Interviewer: The target is a PepSY domain-containing protein from Hyphomicrobiales, possibly just one domain of it: MIRSITASAIFASTALFAGAAFADGRPPTAEETTAVTAALTKAGFSKWGKVEFEDGKWEVDDAIGADGKKYDVDLSATDMSVIKQKIDND

The starting design is an 87-residue minibinder: SEEELIRAVQAYQRALTLFLINIKLLRDMLRDAAGNGGRMSDEEFNIVMDLINAIISLAERRARLAAEIQRLEAELAREEEEEENNQ

How does it sit?

Designer: All structures and binding outcomes here are computed predictions, not measurements. Two binder helices lie against the target's helical stretch from Glu31 to Lys42. On the first, Leu18 meets target Glu31 and Glu32, Leu25 covers Ala35, Ala38 and Ala39, and Asp32 forms a salt bridge with Lys42. Binder Ile21 reaches a target loop at Thr78 to Met80. On the second helix, Ile47 and Leu51 gather around target Ala38, while Ala54, Ser57, Leu58 and Arg61 surround target Glu31.

Interviewer: What does the binder replacement E43D do?

Designer: It is predicted to be neutral, so it is not kept. Glu43, on the second helix, only grazes target Thr41, and the shorter aspartate has no lasting contact.

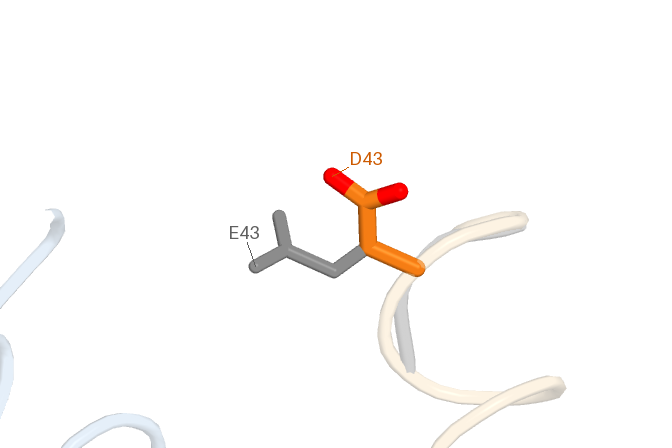
E43D, with the old side chain gray and the new one orange; target residues, otherwise blue, are too distant to be drawn. Dashes in these pictures mark polar contacts in a single prediction; a bond that most other predictions lack is treated as absent in the text.

Interviewer: And A54K?

Designer: Predicted affinity falls sharply. Ala54 rests against target Glu31, and with lysine the binder has no reliable placement. The charge looks complementary, but there is probably too little room for a long side chain.

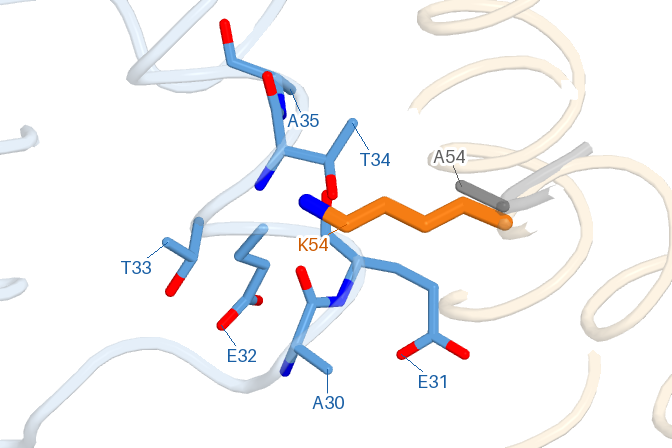
A54K overlaid on the parent pose, with target Ala30 through Ala35.

Interviewer: What about L18E?

Designer: It is predicted to be strongly deleterious. Leucine lies against target Glu31 and Glu32, whereas glutamate yields no dependable pose. An acid between acids plausibly brings repulsion and removes nonpolar packing.

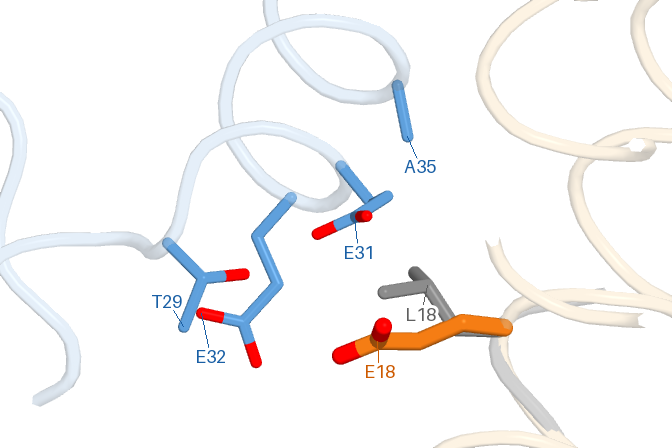
L18E overlaid on the parent pose, with target Thr29, Glu31, Glu32 and Ala35.

Interviewer: The next round combines L16W and I47N.

Designer: The pair is far inferior by the score, and its docking is uncertain. Leu16 has no steady target contact, while Ile47 covers target Thr37, Ala38 and Thr41. Making that hydrophobic contact polar is the likelier cause, though neither replacement is tested alone.

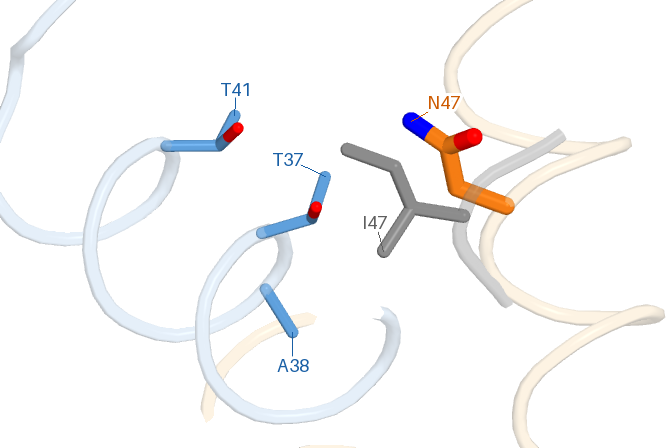
I47N overlaid on the parent pose, with target Thr37, Ala38 and Thr41.

Interviewer: How does S57Y fare?

Designer: Predicted affinity is about unchanged, and serine stays. Its hydrogen bond to target Glu31 gives way to tyrosine packing against the same residue in a shifted pose, so that bond appears replaceable.

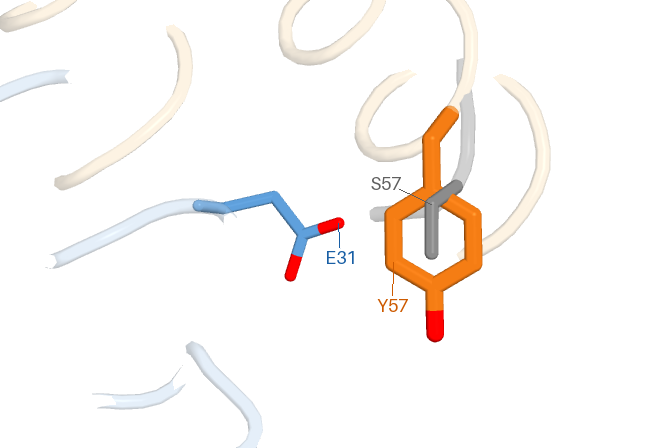
S57Y beside target Glu31.

Interviewer: And R61K with A63R?

Designer: Together they are predicted to be beneficial, and both enter the parent sequence. Lys61 keeps the salt bridge that arginine makes with target Glu31, and position 63 has no steady contact either way. The pose shifts and binder Leu25 loses its contact with target Met80. These contacts do not explain the gain.

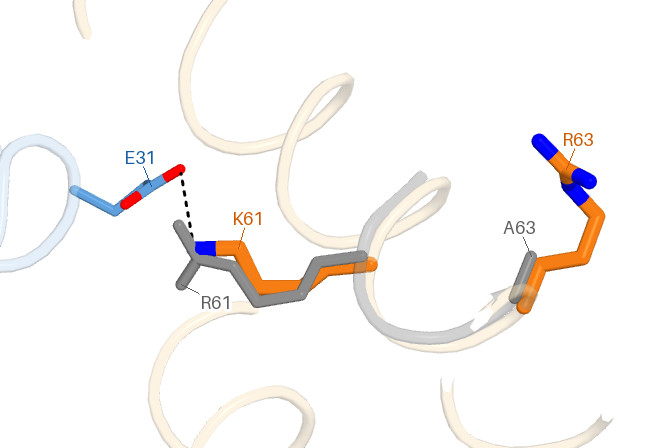
R61K and A63R, with target Glu31.

Interviewer: What comes of I21N with Q87L?

Designer: They are predicted to destabilize the complex greatly. Ile21 nestles against target Thr78, Asp79 and Met80, while the terminal Gln87 has no stable partner. The variant cannot be placed with confidence, and I suspect the loss of nonpolar packing on that loop.

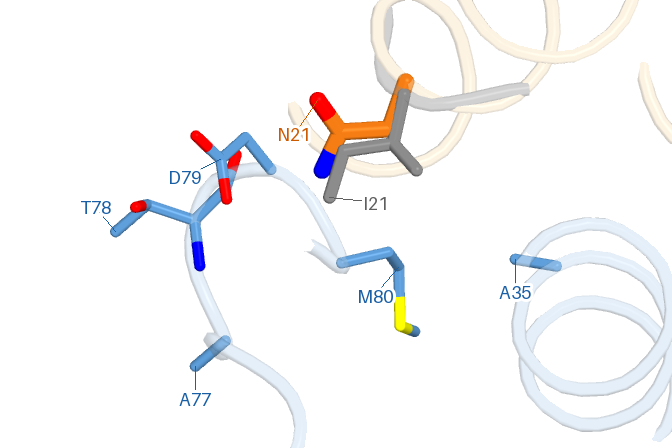
I21N overlaid on the parent pose, with target Ala35 and Ala77 through Met80.

Interviewer: And I21M alone?

Designer: It is far inferior by the score, with no trustworthy pose to replace isoleucine's loop contacts. Methionine is hydrophobic too, which suggests that the site also needs isoleucine's compact, branched shape.

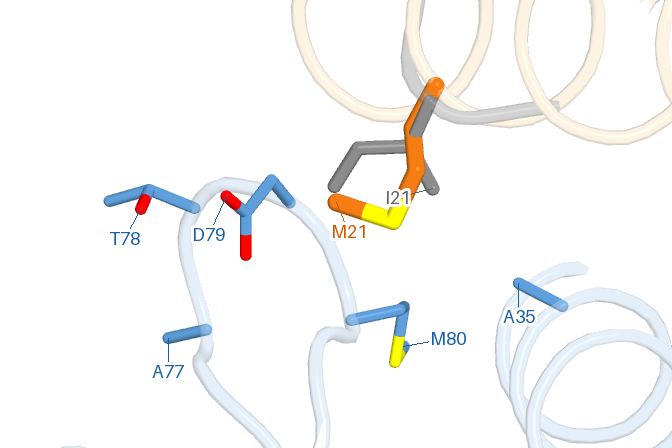
I21M overlaid on the parent pose, with target Ala35 and Ala77 through Met80.

Interviewer: What about D28P with E80Q?

Designer: Predicted affinity falls steeply, and no clear binding mode emerges. Binder Asp28 leans on target Lys42, while binder Glu80 has no persistent contact. Proline may distort the first helix, although this round does not isolate it.

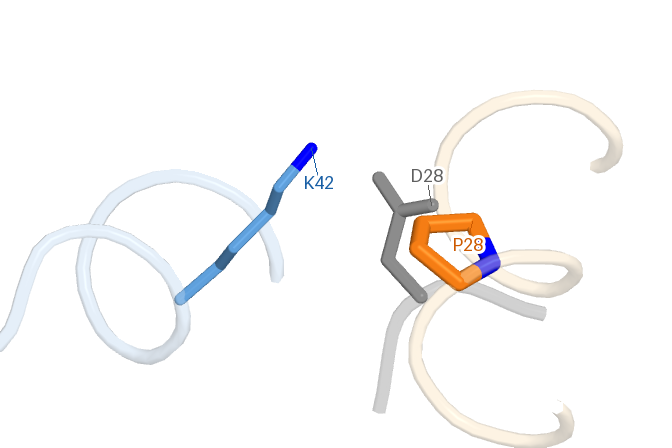
D28P, with target Lys42.

Interviewer: And E80D?

Designer: That is predicted to be neutral and is not carried forward. The pose moves, but neither acid, late in the second helix, holds on to the target.

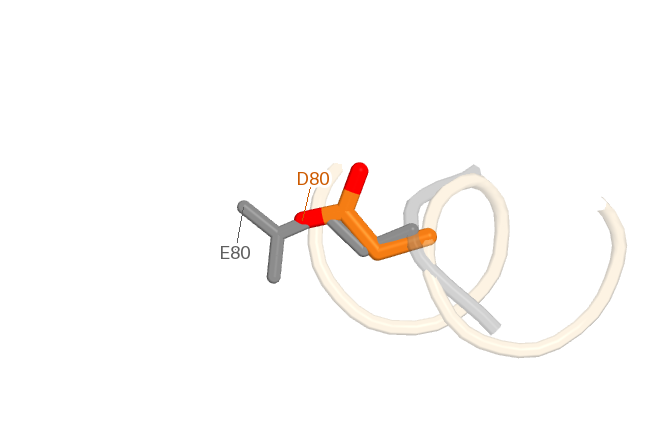
E80D, with no target residue near enough to be drawn.

Interviewer: How do A54R and S57H do?

Designer: The pair is predicted to be severely deleterious. In the parent sequence, Ala54 fits against target Glu31 and Thr34, and Ser57 hydrogen-bonds to Glu31. The variant has no reliable pose. Given the results for A54K and S57Y, crowding at position 54 is the more plausible cause.

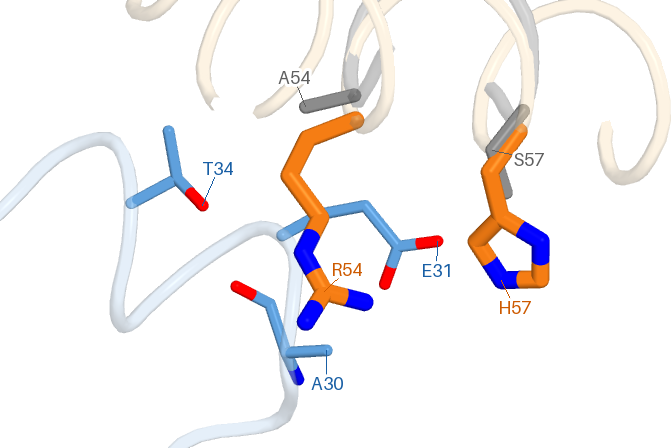
A54R and S57H overlaid on the parent pose, with target Ala30, Glu31 and Thr34.

Interviewer: What does L18R do?

Designer: It is predicted to destabilize the complex markedly. Leucine's packing on target Glu31 and Glu32 gives way to an uncertain placement. Since both charges fare badly, the position seems to depend on nonpolar fit, perhaps against the carbon portions of those glutamates.

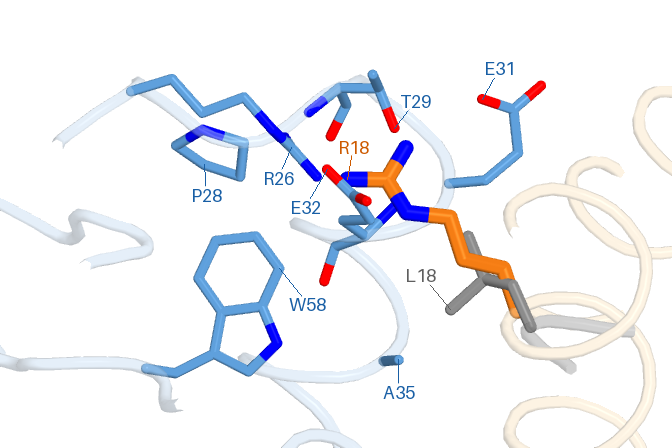
L18R overlaid on the parent pose, with target residues including Arg26, Glu31, Glu32 and Trp58.

Interviewer: Next come E2I and E83D.

Designer: They are level with the parent sequence by the score, so neither stays. These positions near the binder's ends make no steady contact before or after, although a shift returns binder Leu25 to target Met80.

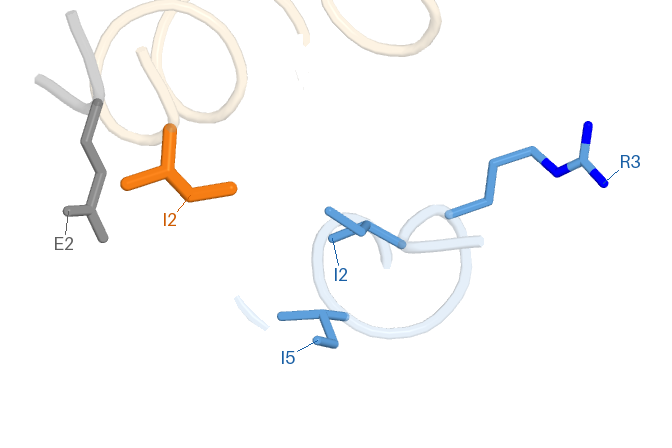
Binder E2I, with target Ile2, Arg3 and Ile5.

Interviewer: And I6V with Q10M?

Designer: Predicted affinity hardly moves, and the parent sequence stands. Ile6 and Gln10, early in the first helix, both touch target Phe17, and neither new residue does so steadily. That contact therefore seems to contribute little.

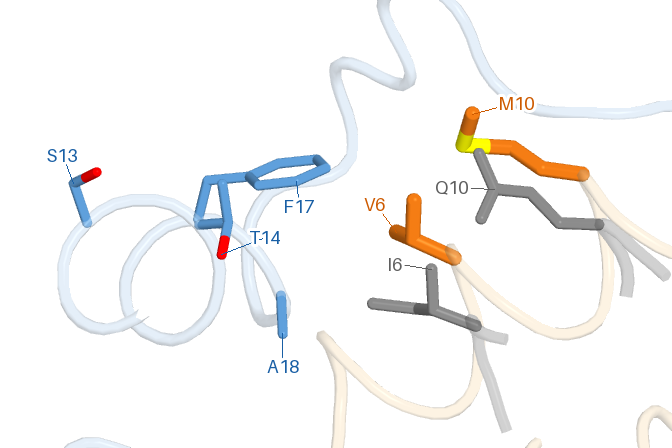
I6V and Q10M, with target Ser13, Thr14, Phe17 and Ala18.

Interviewer: What about N22S?

Designer: It is superior by the score and joins the parent sequence. Asn22, on the first helix, brushes target Glu31 and Ala35, while serine brushes only Ala35. The pose shifts, and binder Ala54 leaves target Thr34. A smaller side chain may let the helices settle better, but such faint contacts cannot establish that.

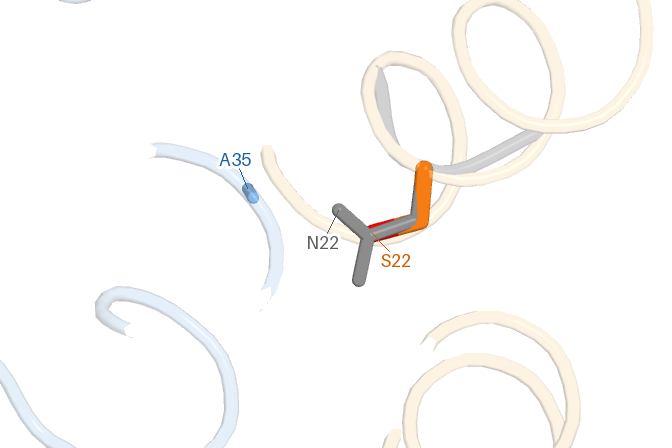
N22S beside target Ala35.

Interviewer: And M29F?

Designer: Predicted affinity rises, and the replacement is kept. Met29 scarcely reaches target Ala38, whereas phenylalanine lies across Ala38, Thr41 and Lys42. Its rigid ring probably covers their methyl and methylene groups well enough to outweigh binder Asp28 losing contact with Lys42.

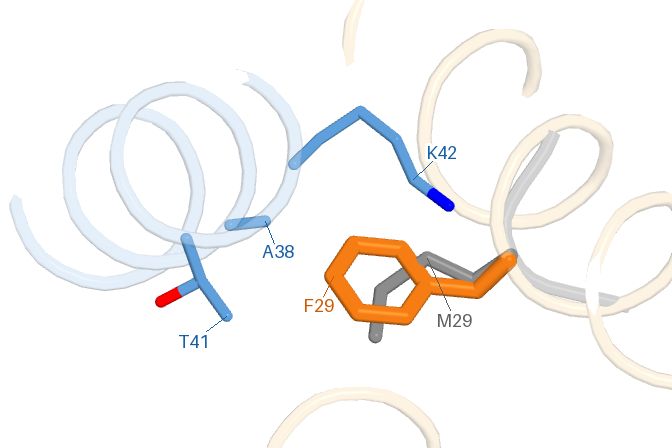
M29F, with target Ala38, Thr41 and Lys42.

Interviewer: How does L18Y fare?

Designer: It is inferior by the score, so leucine stays. Tyrosine keeps target Glu32, gives up Glu31, and reaches Ala35 and Met80, with hydrogen bonds to Trp58 and the Ala77 backbone. Meanwhile binder Asp50 loses its packing on target Thr34. The bulkier ring may disturb the fit more than its new contacts repay.

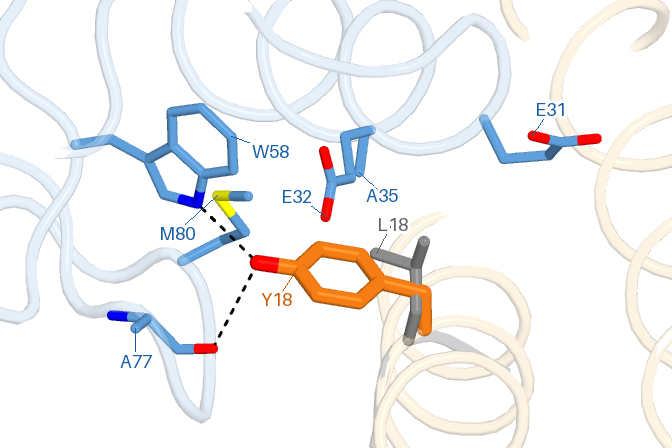
L18Y, with target Glu31, Glu32, Ala35, Trp58, Ala77 and Met80.

Interviewer: And K24R with F29M?

Designer: The pair is predicted to be deleterious and is dropped. Lys24 has no steady contact, while arginine hydrogen-bonds to the backbone of target Asp79, and binder Asp28 regains target Lys42. But methionine only skims target Ala38, losing the ring's broad coverage. The M29F round suggests that this loss is responsible, leaving the effect of K24R unknown.

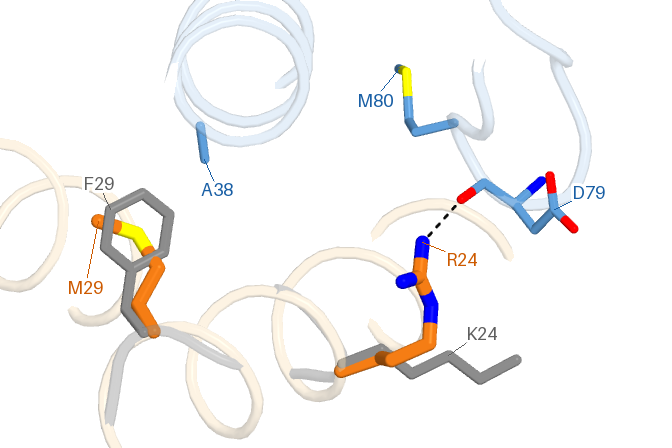
K24R and F29M, with target Ala38, Asp79 and Met80.

Interviewer: Which design is best overall?

Designer: The one carrying N22S, M29F, R61K and A63R, which is far superior to the start by the score and has a confidently predicted interface: SEEELIRAVQAYQRALTLFLISIKLLRDFLRDAAGNGGRMSDEEFNIVMDLINAIISLAEKRRRLAAEIQRLEAELAREEEEEENNQ

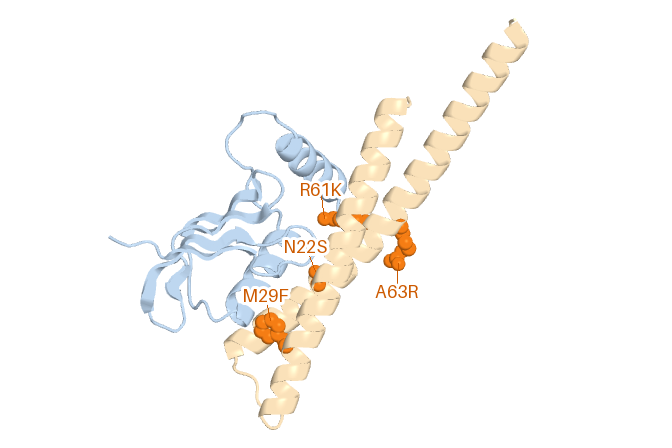
The whole final complex, with the target pale blue, the binder pale orange and the side chains changed from the start as orange spheres.

Interviewer: What does this target want from a binder?

Designer: The predictions favor a closely fitted hydrophobic face along the target helix. Binder Leu18 lies on target Glu31 and Glu32, Leu25, Ile47 and Leu51 surround target Ala38, and an aromatic ring at position 29 covers target Ala38, Thr41 and Lys42. Branched Ile21 suits the target loop at Thr78 to Met80. Small side chains are favored at binder positions 22 and 54, and salt bridges flank the patch, from binder Asp32 to target Lys42 and from binder Lys61 to target Glu31.

They disfavor charge or a bulky ring at binder position 18, asparagine or methionine at 21, and long basic side chains at 54. Paired replacements also suggest avoiding a polar residue at 47 and proline at 28. Near this target's glutamates, fit appears to matter more than simply supplying the opposite charge.